# Residue replacements in a minibinder for ribonuclease 3

The target is ribonuclease 3 from Synergistota.

Target sequence: MRSTEVKVGRSSRTRSRTEDNHSPEVLEKLLAYRFRDGQLLLEALTHASFSNENGLGYCNERLEFLGDAVLELCVSEILYKRFPEATEGELSARRASIVCEDTLSAWAIKVGIPSFLRLGRGLCMSGGREQPVLSADAAEAVFGAVFIDGGFEAARSVIEQFLLNFVELEAPVPRNPKADLQELMEKRGLGKPDYEVTEQVGPPHAPVFRVKVTSLGEILGTGNGRTIREAERKAAEKALEQLCRK

Starting binder sequence: MTIEEFLEKFRELVLEAESSSDFFDIYVELIYEDGEDFNEDEEEEELFKSLKEIYAEFKERLRRRKRR

This is the structural model for those sequences.
């Protein structure tokens, strides 16, 4: 059996096995960061609802607060250095597309964070593990925990790996196709776009969502994405292509 | 599985990666499949160091592919 604990700086580390073969310490390998104080990782994964039900003196909210700032700073620095010709507006737009619920929740889901969240019973029974905001909050809390445990350079290193996997930093400045589509449809008297998720496929740690966008019941486009928001953006792009050809 | 065997397997799988997202997907799946038992300090240090090296090699391969 795995989980023999010999690591320096970990106070009490045991395998937690609710689904066989996986414990939250696997996240350290995915972060490429080993916590000196493993309680920080546990705290980052602890929702206030669980803390309240169990009389704990901690939850991930303060770590999330800190992690949000750490994430903003690190991403800002990386973008500043990588794109010296970009305007402040372009840098801000790139940062906003990176530091957002969709990106953070997609990363958290990919690495398995939802299954490690400690949630109160009511929240768990109401589908809390499937709520993207809880996963995104935990991702920020994890970055905050790395900062507290290992300092700025450790947090920057972890966050840089996050960016390498989700944003393709050499990609064009993000466009806003949903806003563009809404504007075009209003000009043409087609009403507002209506988005609907039609399908979710793939493994739990890498789902693919399919979305359609309609006008007055007519399908204008479809799109796929790792998040509903990404799928909606792609559906809007297809709809724009269709409408512009007409 | 030893850390050396894990890293050799990872290097082979990432030859098929076409993006940084593919690279990370492969790493995540392999860690969950085979990599949870690297808990000694020296094993983790080697894993993290090798991850950086393998990623750098991957990025250079993509750059060469782009220039062609």

All structures and binding outcomes described here are computed predictions, not experimental measurements.

## Lys59 to Met

The Lys59 to Met mutant is predicted to be a far worse binder than the starting design, and it cannot be placed reliably on the target. Lys59, in the binder's third helix, has no persistent target contact, so the contacts do not explain the loss.

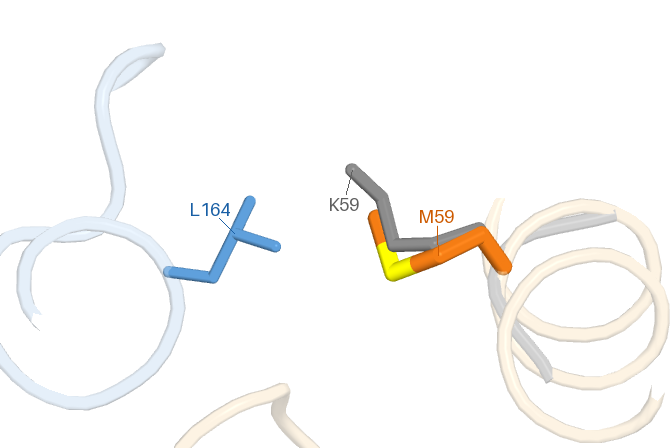
Lys59 to Met overlaid on the earlier pose near target Leu164, with the old side chain gray, the new one orange and target residues blue. In every panel, a dashed line is a polar contact in that particular model; the text counts only contacts that most of the models share.

## Phe48 to Ala

Replacing Phe48 with Ala gives a looser predicted binder than the starting design. From the third helix, the phenyl ring rests against target Lys29, Ala32 and Tyr33. Alanine only grazes target Ala32, and the binder shifts. A methyl group probably covers too little of this surface.

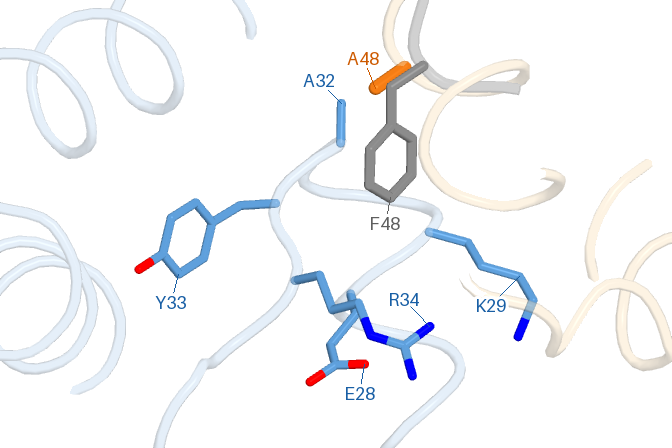
Phe48 to Ala, with target Glu28, Lys29, Ala32, Tyr33 and Arg34.

## Glu36 to Phe

Following the replacement of Glu36 with Phe, predicted binding is reduced. This loop glutamate hydrogen-bonds to target His22 and lies against target Val26. Phenylalanine keeps a backbone hydrogen bond to target Lys29 and leans on that residue, but the binder shifts and both other partners are lost. The ring cannot supply the carboxylate's hydrogen bond, a likely cost.

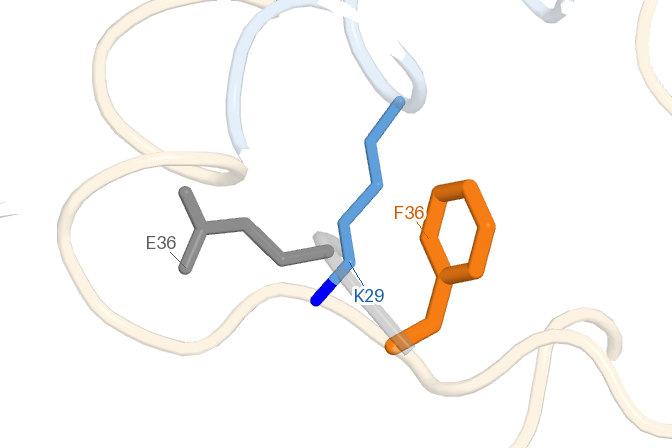
Glu36 to Phe beside target Lys29, with the old binder overlaid on the new pose.

## Ser20 to Ile

Computationally, the Ser20 to Ile mutant binds far less favorably than the starting design, with no dependable binding arrangement. Ser20, in the second helix, hydrogen-bonds through its backbone to target Glu168. A branched side chain may obstruct so close an approach.

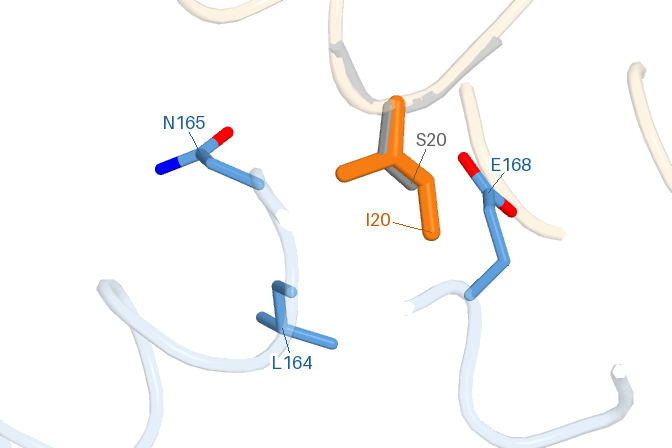
Ser20 to Ile overlaid on the earlier pose, with target Leu164, Asn165 and Glu168.

## Glu40 to Tyr

The Glu40 to Tyr mutant is predicted to be a much worse binder than the starting design. The loop glutamate has no lasting target contact, whereas tyrosine reaches target Lys29 and Arg34. However, binder Leu47 and Phe48 lose touch with that lysine, so the new ring may disturb more useful packing than it adds.

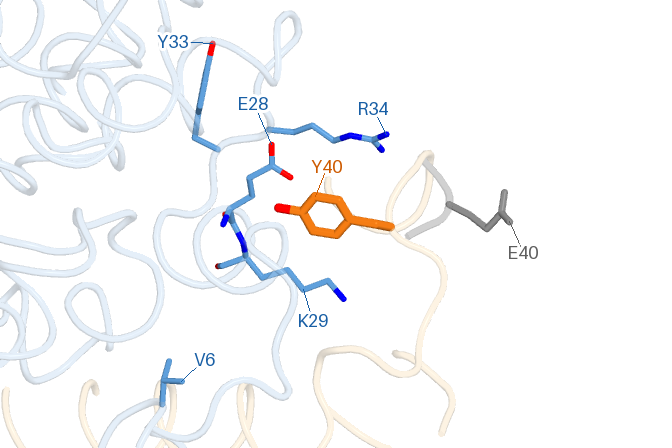
Glu40 to Tyr, with target Val6, Glu28, Lys29, Tyr33 and Arg34.

## Phe24 to Leu and Asp25 to Ser

Together, Phe24 to Leu and Asp25 to Ser give a tighter predicted binder than the starting design. Both lie in the second helix. Phe24 contacts target Trp107, Lys110, Val111 and Asn165; leucine keeps Lys110 and Asn165 and reaches Phe166. Serine exchanges the aspartate's salt bridge with target Lys110 for a hydrogen bond.

Binder Val28 also gains target Val111, suggesting that smaller side chains let the helix settle better, although neither replacement can be credited alone. Both are carried forward in the best design so far.

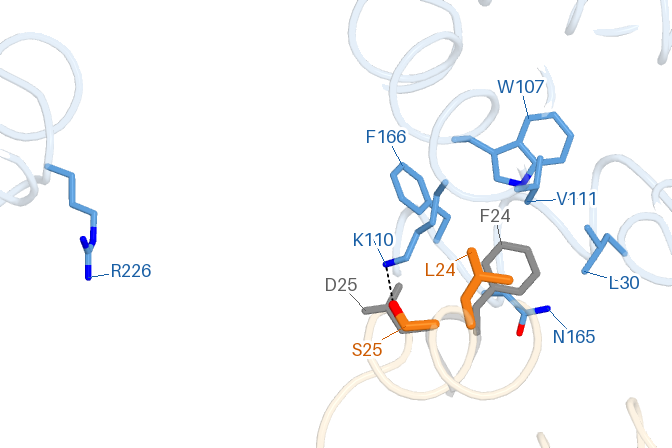
Phe24 to Leu and Asp25 to Ser, with target Leu30, Trp107, Lys110, Val111, Asn165, Phe166 and Arg226.

## Tyr27 to Phe and Asp41 to Phe

With Tyr27 and Asp41 both replaced by Phe, predicted binding falls sharply, and no trustworthy complex emerges. Tyr27, in the second helix, lies against target Lys29 and Leu30 and hydrogen-bonds to the lysine's backbone. Asp41, in the third, forms a salt bridge with target Arg34. Phenylalanine has neither hydroxyl nor charge, and either loss could be responsible.

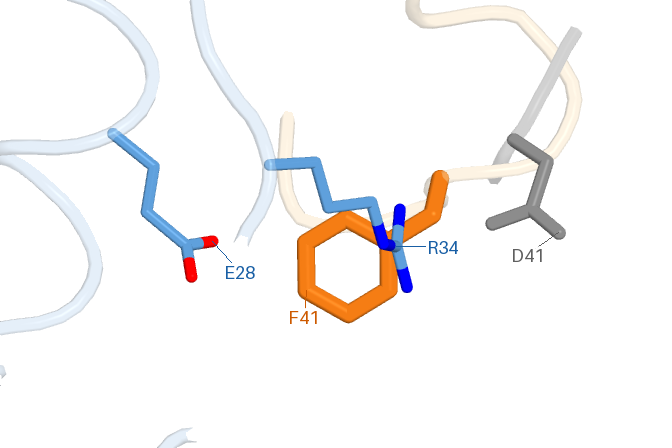
Asp41 to Phe overlaid on the earlier pose, with target Glu28 and Arg34.

## Leu24 to Tyr

In the model, the Leu24 to Tyr mutant binds less favorably than the best design so far. Tyrosine keeps target Asn165 and meets Phe162, but gives up leucine's contacts with target Lys110 and Phe166. Together with the earlier move away from phenylalanine, this suggests that the site suits a compact aliphatic group better than a ring.

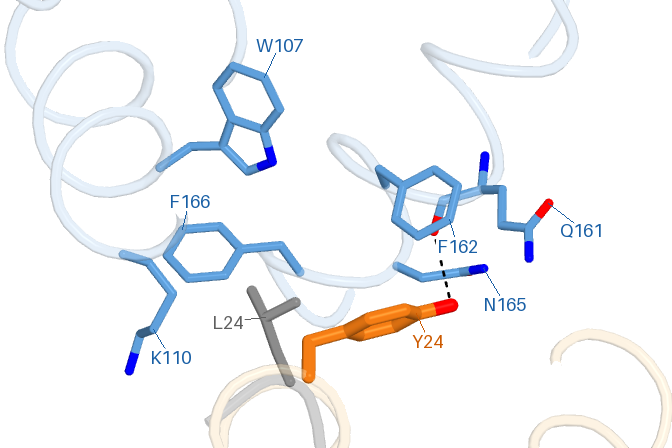
Leu24 to Tyr, with target Trp107, Lys110, Gln161, Phe162, Asn165 and Phe166.

## Tyr55 to Gln

The Tyr55 to Gln mutant is predicted to be about as good a binder as the best design so far, and is not kept. From the third helix, tyrosine touches target Leu164 and Asn165 and hydrogen-bonds to the Leu164 backbone. Glutamine retains target Asn165 and bonds to the backbone of Gln161 instead. One polar contact apparently substitutes for another.

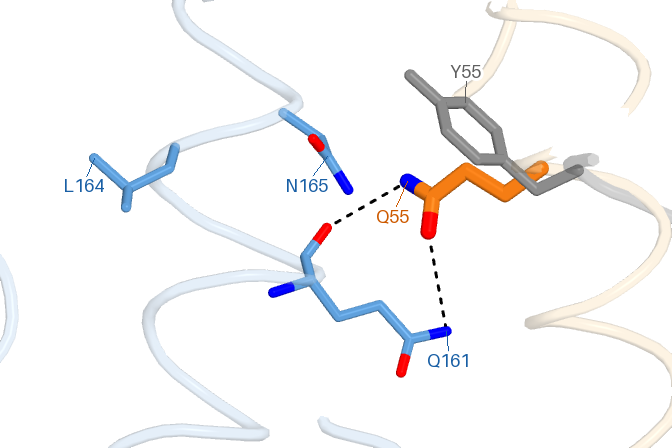
Tyr55 to Gln, with target Gln161, Leu164 and Asn165.

## Glu33 to Ala

Replacing Glu33 with Ala gives a predicted binder about as tight as the best design so far. Neither side chain at this second-helix position engages the target consistently, which fits the neutral result. The glutamate stays.

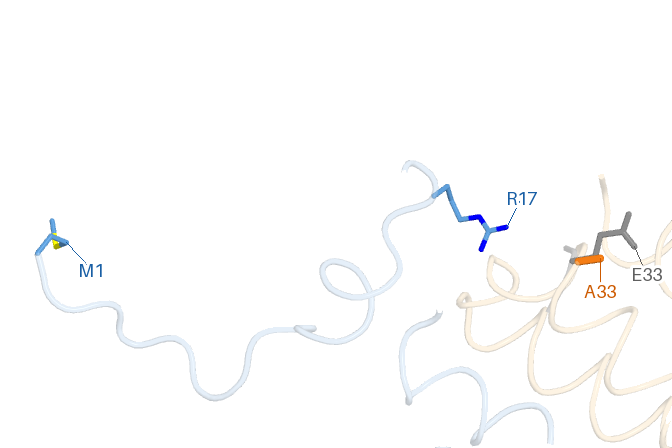
Glu33 to Ala, with target Met1 and Arg17.

## Phe48 to Glu

Following the replacement of Phe48 with Glu, predicted binding is greatly reduced, and the binder's placement becomes uncertain. A carboxylate replaces the ring that covers target Lys29, Ala32 and Tyr33. As with alanine, nonpolar surface is lost, and burying a charge probably adds a further penalty.

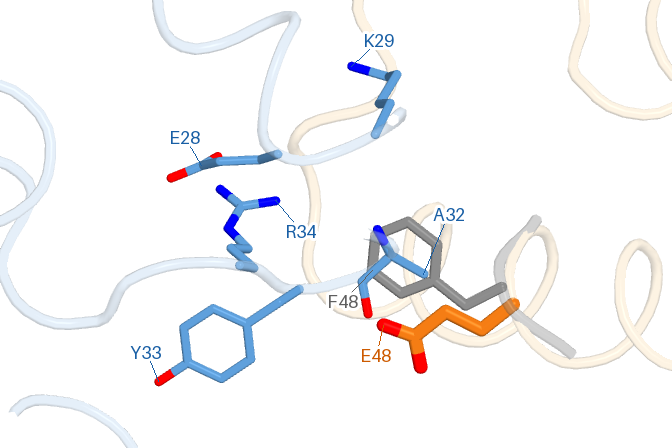
Phe48 to Glu overlaid on the earlier pose, with target Glu28, Lys29, Ala32, Tyr33 and Arg34.

## Leu51 to Phe

Computationally, the Leu51 to Phe mutant binds less well than the best design so far. This third-helix leucine just brushes target Ala32 and Gln161. Phenylalanine presses more fully against the glutamine, but binder Ser20 loses target Glu168 and binder Leu24 loses target Phe166. The added bulk may pry the neighboring helix away.

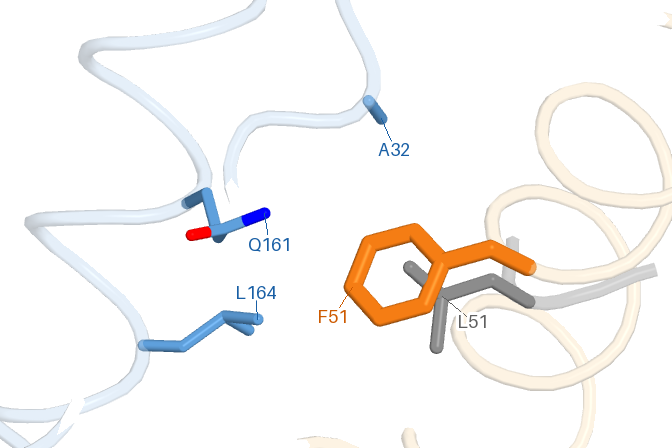
Leu51 to Phe, with target Ala32, Gln161 and Leu164.

## Ser20 to Tyr and Ser21 to Ile

The mutant combining Ser20 to Tyr and Ser21 to Ile is predicted to be a far worse binder than the best design so far. Ser20 hydrogen-bonds to target Leu164 and Glu168, and Ser21 to target Lys110. All these bonds disappear, leaving tyrosine against target Asn165 and isoleucine against target Phe166. Small polar residues seem better suited here, though the two effects cannot be separated.

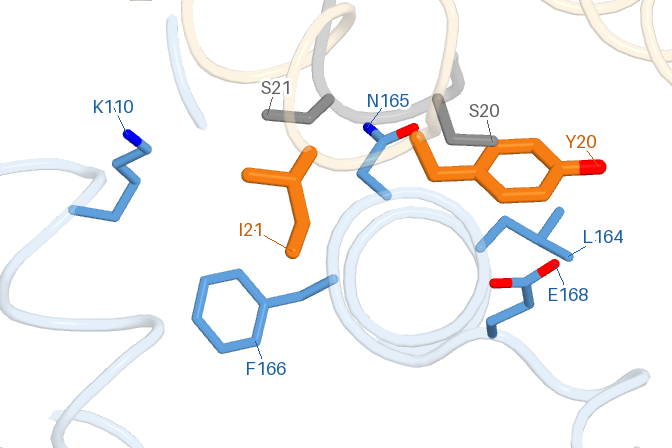
Ser20 to Tyr and Ser21 to Ile, with target Lys110, Leu164, Asn165, Phe166 and Glu168.

## Leu47 to Ile

Replacing Leu47 with Ile gives a looser predicted binder than the best design so far. Leucine reaches from the third helix to target Lys29, whereas isoleucine makes no stable contact, and binder Ser20 also loses several interactions. Since the two are isomers, shape probably matters: isoleucine branches closer to the backbone.

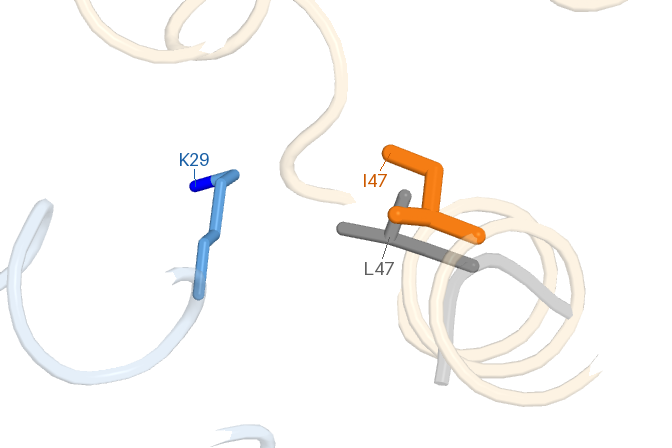
Leu47 to Ile, with target Lys29.

## Glu36 to Asn

Following the replacement of Glu36 with Asn, predicted binding drops steeply. Glutamate hydrogen-bonds to target His22 and the backbone of target Ser23, while the shorter, neutral asparagine holds on to neither. Taken with the phenylalanine mutant, this suggests a need for glutamate's reach, its charge, or both.

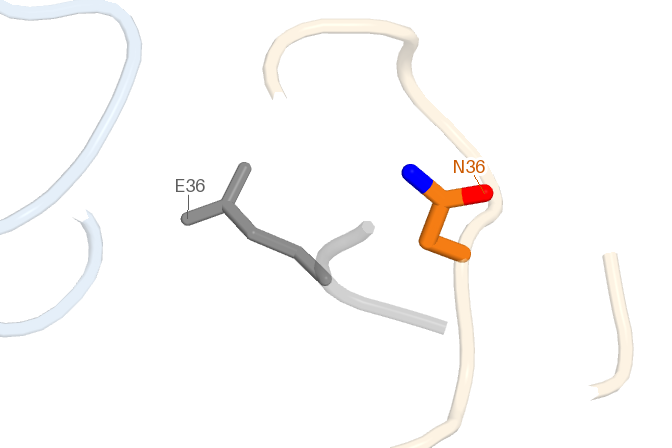
Glu36 to Asn with the old binder overlaid on the new pose, where no target residue is close enough to be drawn.

## Phe38 to Leu

In the model, the Phe38 to Leu mutant binds far less favorably than the best design so far. Both loop residues touch target Lys29, but leucine loses the backbone hydrogen bond to it, and binder Tyr27 and Asn39 also lose interactions with that lysine. The ring may help hold the loop in shape around it.

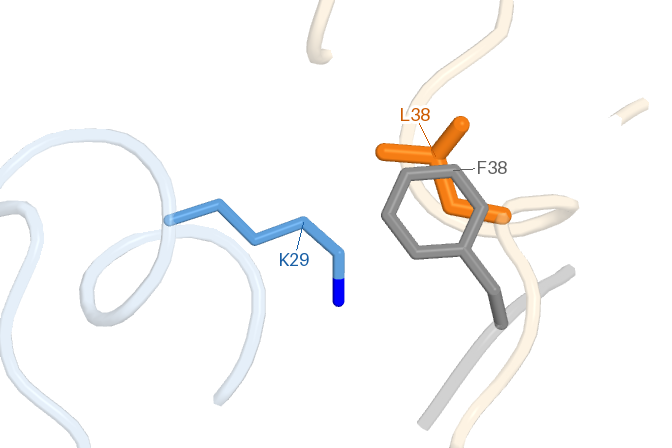
Phe38 to Leu, with target Lys29.

## Glu44 to Phe

The Glu44 to Phe mutant is predicted to be a better binder than the best design so far. This third-helix glutamate forms salt bridges with target Lys29 and Arg34, but sits near the like charge of target Glu28. Phenylalanine lies against all three and target Glu25. Charged side chains have nonpolar stems, and covering these while removing the repulsion plausibly outweighs the lost salt bridges. The replacement is carried forward.

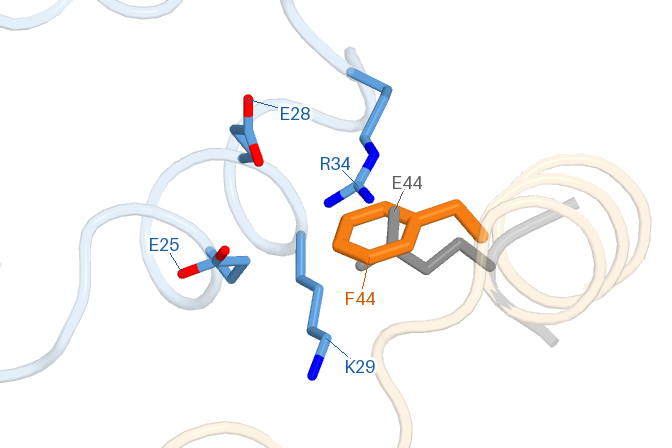
Glu44 to Phe, with target Glu25, Glu28, Lys29 and Arg34.

## Ser20 to Pro and Gly35 to Lys

Together, Ser20 to Pro and Gly35 to Lys give a much looser predicted binder than the best design so far. Proline still touches target Asn165 and Glu168 but, lacking an amide hydrogen, loses the backbone bond to Glu168. In the loop, lysine gives up glycine's backbone bond to target Lys29 and only skims target His22. Binder Glu36 and Asn39 lose hydrogen bonds too. Either replacement could account for the decline.

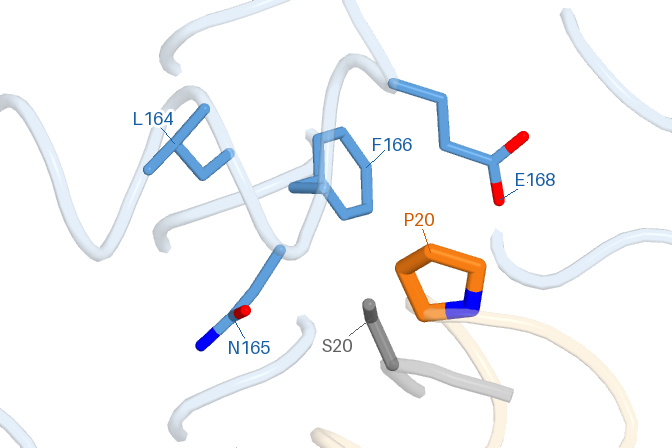
Ser20 to Pro, with target Leu164, Asn165, Phe166 and Glu168.

## The resulting design

The best design overall carries Phe24 to Leu, Asp25 to Ser and Glu44 to Phe. It is predicted to bind far better than the starting design, with a confidently modelled interface.

Final binder sequence: MTIEEFLEKFRELVLEAESSSDFLSIYVELIYEDGEDFNEDEEFEELFKSLKEIYAEFKERLRRRKRR

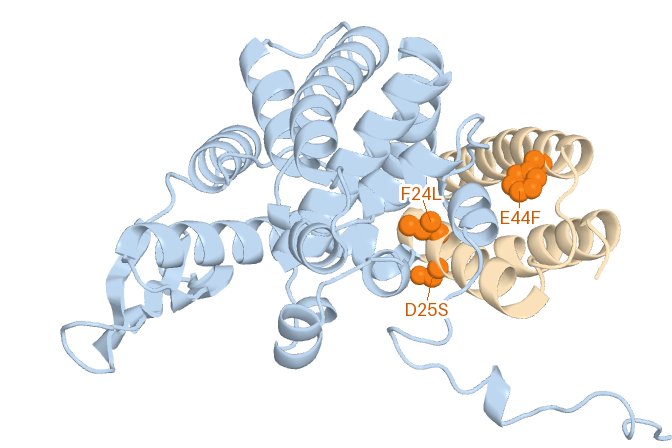
The final complex, with the target pale blue, the binder pale orange and side chains that differ from the start as orange spheres.

## What the target favors

The predictions favor surrounding target Lys29 and its neighbors with nonpolar surface and hydrogen bonds. On the binder, this means phenylalanine at 38, 44 and 48, leucine at 47, and glutamate at 36 to reach target His22. Tyr27, Gly35 and Asp41 appear worth keeping, although each was replaced only as part of a pair. Binder Val28, Ile31 and Tyr32 cover target Leu30, but were not varied.

Near target Lys110 and Asn165 to Glu168, the predictions favor compact binder residues: leucine at 24 and serine at 20, 21 and 25, with the evidence for the last two coming only from paired replacements. Position 55 tolerates glutamine, and position 33 alanine.

They disfavor bulk at binder position 20, added rings at 24, 36, 40 and 51, a small or acidic residue at 48, and methionine at 59. Even conservative replacements at 38 and 47 weaken predicted binding, and a new contact is a poor bargain when established ones are lost with it.